Researcher: This site offers small nonpolar patches, an aromatic ring and exposed backbone, so a binder must cover greasy surface while satisfying the polar groups beside it. The target is a glutaredoxin family protein.

Target sequence: MTVTVYSTPTCPYCKLAKTFLKEHKIAFTDIDVSADSEKSEEMIKKTGQMGVPVIEIGDETIIGYDEKKMRKALGIK

Starting antibody Fv: VH: EVQLVESGGGLVQPGRSLTLSCGASGFTSDHSIMHWVRQAPGKGLEWVSGILQVVDFTGYADSVKGRFIISRDNAKNSLYLHMRSLTAEDTALYYCAKDSEERLGFNIYLGYWGQGTLVTVSS VL: QSVLTQPPSVSAAPGQKVAISCSGSTSNLEGMSVSWYQQFPGTAPKLLLYDTNKRPSGIPDRFSGSKSGTSATLGITGLQTGDEAVYFCSTPNFIEMSVLFGGGTKLTVL

Modeller: Every structure here, and every gain, loss or lack of change in affinity, is a computational estimate rather than a measurement. Numbering is sequential along each chain. HC and LC mark the binder's heavy and light chains; unmarked residues are the target's. Each round is compared with the working design, the best so far.

Researcher: We begin in the HC with H to L at position 31, I to Y at position 33 and V to I at position 55. What do the originals touch?

Modeller: HC H31 rests on L16, HC I33 on P12 and Y13, and HC V55 on P12, K15 and L16. Predicted affinity decreases sharply. No reliable pose emerges; added bulk may crowd this helix.

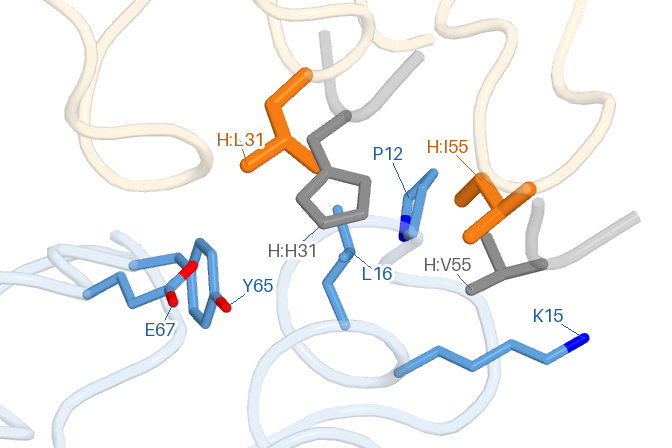
HC L31 and HC I55 near P12, K15 and L16, with old side chains gray, new ones orange and target residues blue. Here and below, any dashes link polar atoms that lie close in one sampled model; only those that persist from model to model count as bonds in the text.

Researcher: What about HC V to N at position 55, with R to L at position 103, which grazes Y65?

Modeller: This is a much poorer predicted binder, without a dependable pose. An amide may suit valine's largely nonpolar surroundings badly, though either substitution could be responsible.

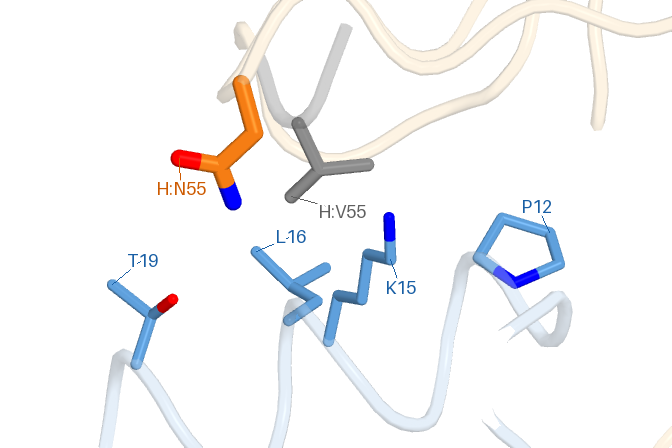
HC V to N at position 55, near P12, K15 and L16.

Researcher: In CDR-H2, HC L52 touches P12 and Y13, and HC F57 touches P12. Suppose we make L to F at position 52 and F to H at position 57?

Modeller: Predicted affinity decreases greatly, and the placement is uncertain. Both substitutions reshape the cover over P12, whose ring favors close nonpolar contact.

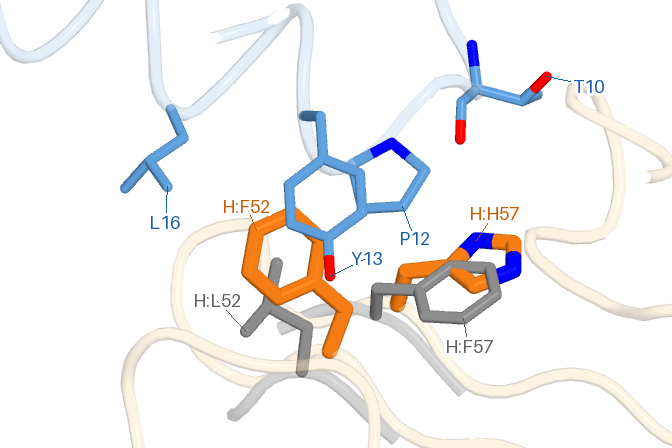
HC F52 and HC H57 overlaid on the earlier pose, near P12 and Y13.

Researcher: Next come HC S to T at position 32, V to M at position 54 and V to I at position 55.

Modeller: HC S32 brushes Y13 and HC V54 brushes L16, beside HC V55. The variant is a far poorer predicted binder. Without a credible pose, crowding near L16 is only a guess.

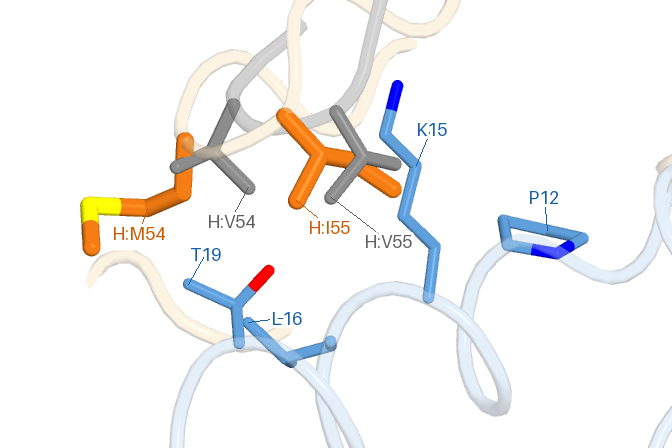
HC M54 and HC I55 near K15, L16 and T19.

Researcher: And HC I to V at position 33, with D to Q at position 99?

Modeller: The HC I33 backbone and HC D99 both hydrogen-bond to Y13. Predicted affinity decreases. Both bonds survive, but the shorter valine loses P12, as does HC V55. Thinner packing or the missing charge may outweigh new CDR-H2 contacts with T10, K15 and L16.

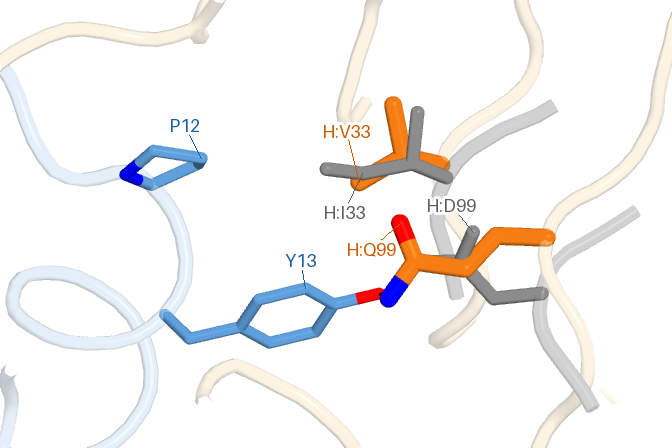
HC V33 and HC Q99 beside P12 and Y13.

Researcher: What if HC L to F at position 52 accompanies L to V at position 104?

Modeller: HC L52 covers P12 and Y13; HC L104 lies against Y13 and Y65, bonding backbone to backbone with Y65. We get a much poorer predicted binder with no settled pose. Phenylalanine may fit badly at HC 52, but it never appears alone.

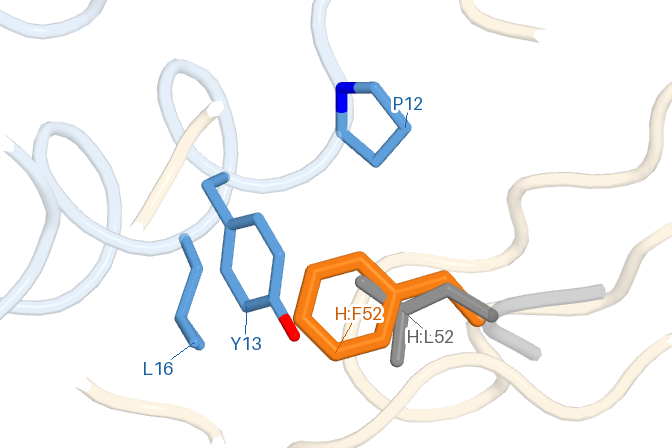
HC L to F at position 52, near P12, Y13 and L16.

Researcher: HC V55 sits beside K15. How about HC V to D at position 55, with E to V at position 102, which has no lasting contact?

Modeller: Predicted affinity decreases steeply. No trustworthy pose supports a salt bridge to K15, and stripping water from a carboxylate beside P12 and L16 could be costly.

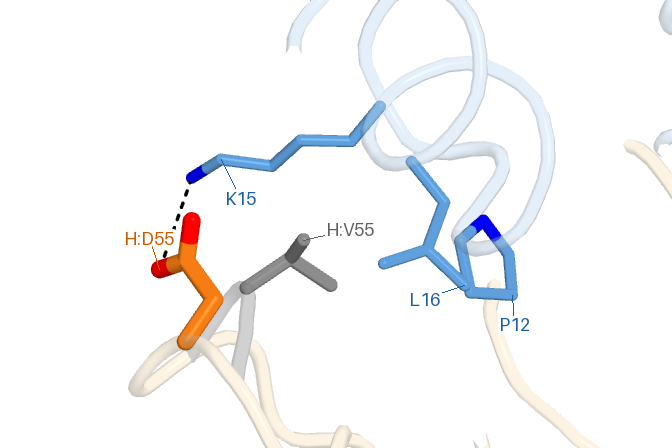
HC V to D at position 55, near P12, K15 and L16.

Researcher: Now HC F to V at position 57, on P12, and E to R at position 102, the noncontacting site?

Modeller: That makes a far poorer predicted binder, with no clear placement. Valine may be too short to cover P12, although the charge reversal could also matter.

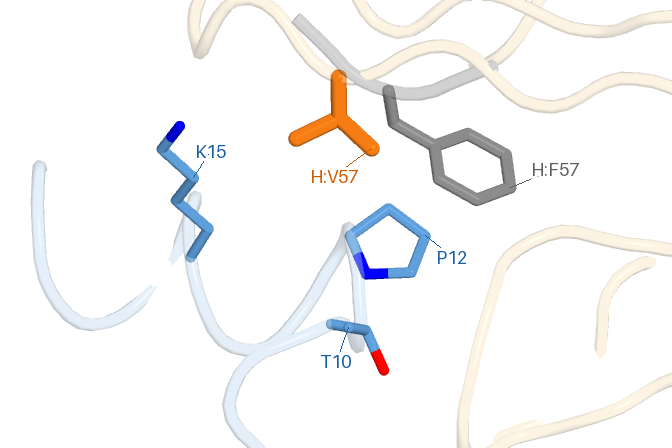
HC F to V at position 57, near T10, P12 and K15.

Researcher: Consider HC L to H at position 52 and D to G at position 99, plus LC F to L at position 94.

Modeller: The HC residues hold P12 and Y13, while LC F94 lies on G51. The decrease in predicted affinity is large. The pose is unresolved, but glycine cannot supply aspartate's side-chain bond to Y13.

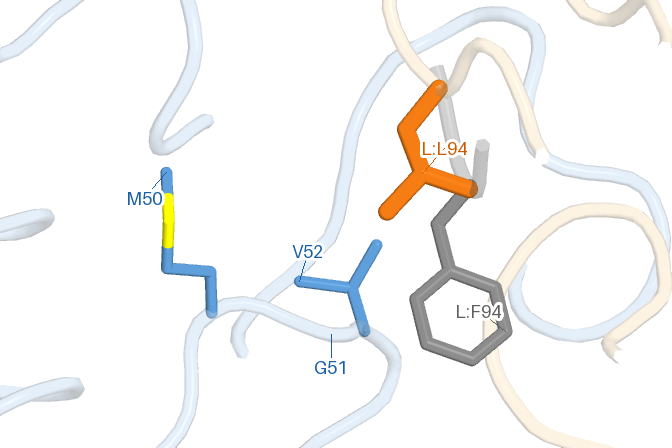
LC F to L at position 94, near M50, G51 and V52.

Researcher: What of HC H to Y at position 31, on L16, and G to N at position 105, which skims Y13, V52 and Y65?

Modeller: Predicted affinity decreases. Tyrosine keeps L16 and asparagine reaches G64, but HC F106 loses Q49 and I63. Replacing glycine may displace that neighboring ring.

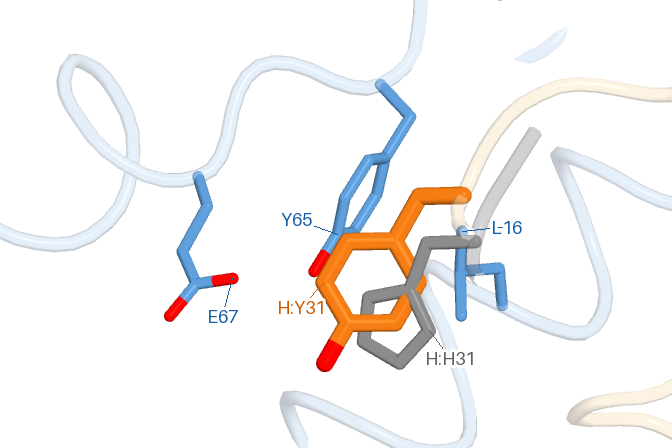
HC H to Y at position 31, near L16, Y65 and E67.

Researcher: Then HC L to P at position 104, with LC G to M at position 31 and M to Y at position 97?

Modeller: HC L104 touches Y13 and Y65, LC G31 bonds to the M50 backbone, and LC M97 touches C11 and P12. This is a better predicted binder, and it becomes the working design. LC Y97 adds Y13 packing and a hydrogen bond to the V52 backbone. LC M31 keeps the backbone bond and packs against I44 and M50. These gains plausibly outweigh HC P104 losing steady contact, though none is isolated.

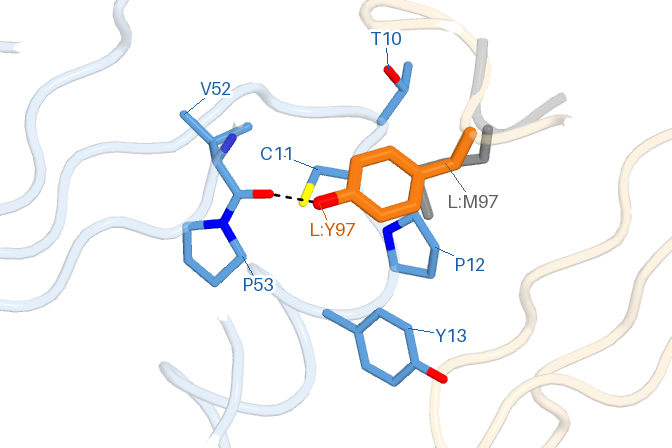
LC M to Y at position 97, near C11, P12, Y13 and V52.

Researcher: From there, what about HC H to Y at position 31 and G to M at position 105, with LC P to T at position 92?

Modeller: HC H31 now bonds to E67 besides touching L16, HC G105 skims G64 and Y65, and LC P92 makes no regular contact. Predicted affinity decreases. Methionine gains G51, V52, I63 and G64, but the E67 bond and LC M31's backbone bond vanish. Extra packing apparently fails to compensate.

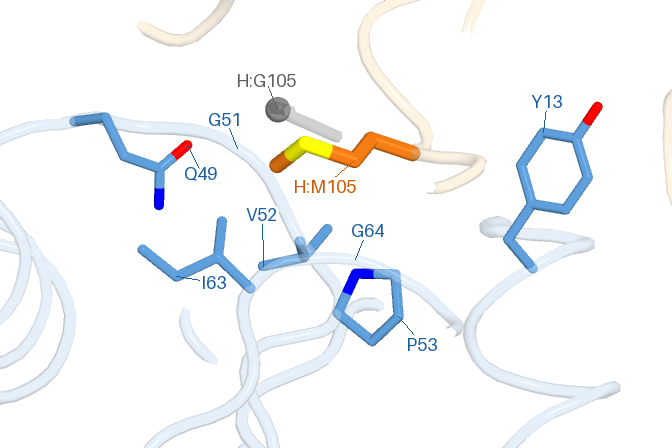
HC G to M at position 105, near G51, V52, I63 and G64, with the old binder overlaid on the new pose.

Researcher: Suppose HC D to E at position 99 and P to W at position 104 join LC F to L at position 94?

Modeller: HC D99 bonds to Y13, HC P104 has no steady partner, and LC F94 now rests on M50. The result is a poorer predicted binder. Glutamate keeps the bond, tryptophan reaches K69 and leucine shifts to G51. HC V55 loses P12 and LC Y97 loses C11, suggesting a disturbed fit.

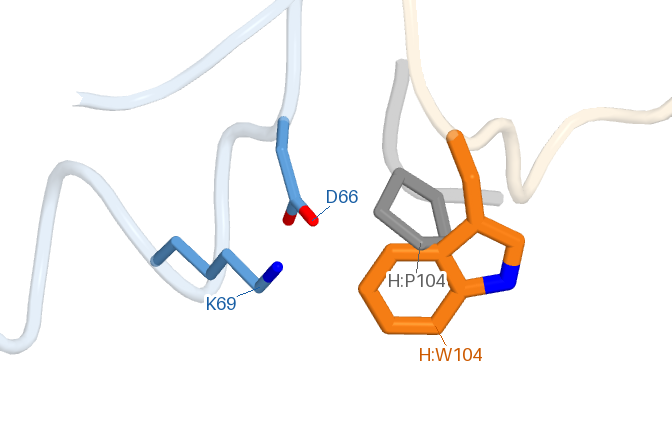
HC P to W at position 104, near D66 and K69.

Researcher: HC F57 and LC Y97 both touch P12. What happens with HC F to P at position 57 and LC Y to V at position 97?

Modeller: Predicted affinity decreases drastically. No convincing pose remains, plausibly because two large side chains flanking P12 shrink together.

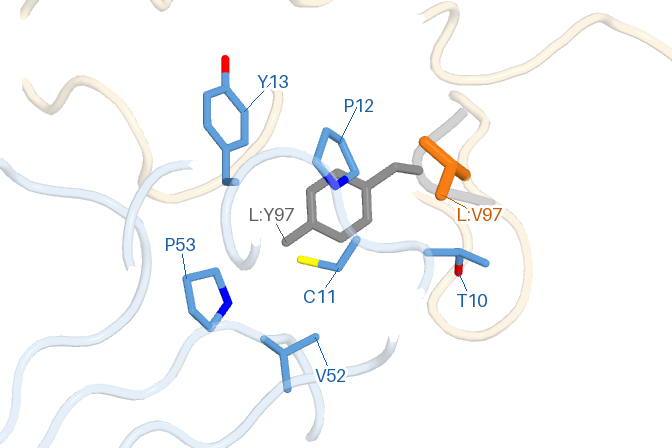
LC Y to V at position 97, overlaid on the earlier pose near P12, Y13 and V52.

Researcher: And HC L to M at position 52 and G to Y at position 105, with LC F to M at position 94?

Modeller: HC L52 covers P12 and Y13, HC G105 skims G64 and Y65, and LC F94 touches M50. It is a poorer predicted binder. HC M52 adds L16, tyrosine only grazes I63 and G64, and LC M94 trades M50 for G51. These contacts offer no clear explanation.

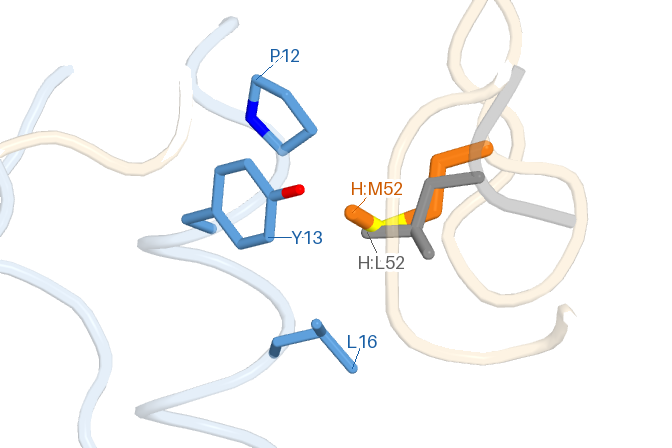
HC L to M at position 52, near P12, Y13 and L16.

Researcher: How do HC F to W at position 57, D to Y at position 99 and G to A at position 105 fare?

Modeller: The originals respectively pack against P12, bond to Y13 and brush G64 and Y65. Predicted affinity decreases. Tryptophan keeps P12 and alanine barely reaches I63, while tyrosine forfeits the Y13 bond, a likely cost.

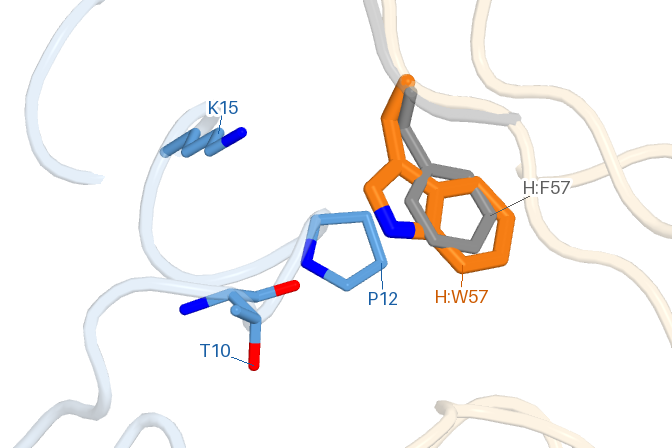
HC F to W at position 57, near T10, P12 and K15.

Researcher: What about HC F to W at position 57, on P12, with LC F to S at position 94, on M50?

Modeller: The pair gives a better predicted binder and is carried forward. Tryptophan covers P12 and hydrogen-bonds to the T10 backbone, which phenylalanine's side chain cannot do. Serine scarcely touches M50, while HC L52 gains L16 and HC N107 gains Y13. The smaller residue may let the interface settle, so credit is shared.

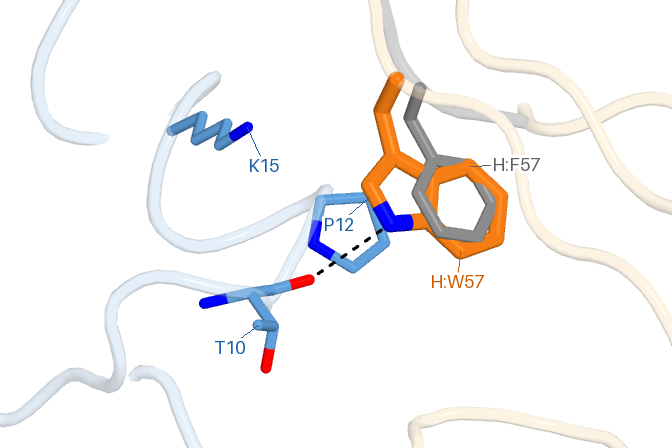
HC F to W at position 57, beside T10 and P12.

Researcher: Now HC S to T at position 32, which brushes Y13, and LC M to G at position 31, which packs against I44, Q49 and M50?

Modeller: Predicted affinity increases, and both are kept. Threonine still only brushes Y13; the restored glycine sheds packing but retains the M50 backbone bond. LC S94 takes over the V52 backbone bond from LC Y97, and LC I95 gains packing and a backbone bond with T8. Removing bulk may let CDR-L3 reseat.

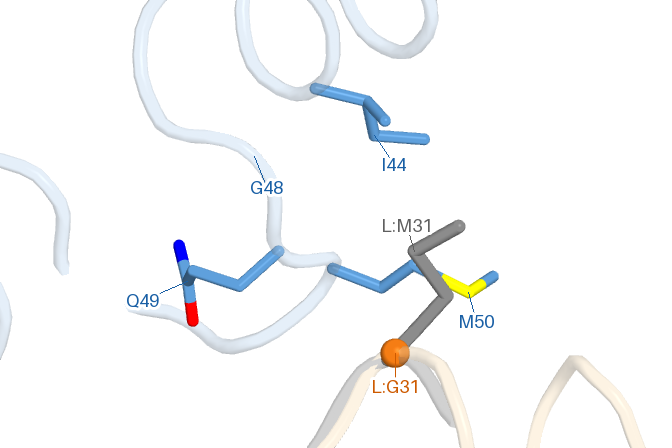
LC M to G at position 31, near I44, Q49 and M50.

Researcher: Which design is best overall?

Modeller: That one, a far better predicted binder than the start, with a confidently modelled interface. It carries HC T32, HC W57, HC P104, LC S94 and LC Y97.

Final sequence: VH: EVQLVESGGGLVQPGRSLTLSCGASGFTSDHTIMHWVRQAPGKGLEWVSGILQVVDWTGYADSVKGRFIISRDNAKNSLYLHMRSLTAEDTALYYCAKDSEERPGFNIYLGYWGQGTLVTVSS VL: QSVLTQPPSVSAAPGQKVAISCSGSTSNLEGMSVSWYQQFPGTAPKLLLYDTNKRPSGIPDRFSGSKSGTSATLGITGLQTGDEAVYFCSTPNSIEYSVLFGGGTKLTVL

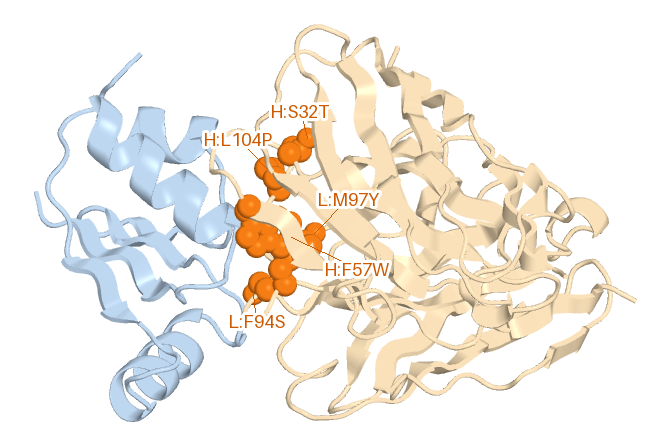
The final complex, with the target pale blue, the binder pale orange and side chains differing from the start as orange spheres.

Researcher: What does this target want from a binder?

Modeller: The predictions favor nonpolar cover over P12, Y13 and L16 from HC I33, HC L52 and HC V55, with large aromatics at HC 57 and LC 97 flanking P12. HC F106 supplies a ring against G51, V52 and I63. They favor well-placed polar partners: HC D99 for Y13, HC H31 for E67, HC W57 for the T10 backbone and a small LC S94 for the V52 backbone. LC G31 and LC I95 bond through their own backbones, to M50 and to T8 and T10.

Although substitutions always come in combination, the predictions argue against shrinking the aromatics around P12, replacing HC V55 or HC D99, and adding a side chain at HC G105.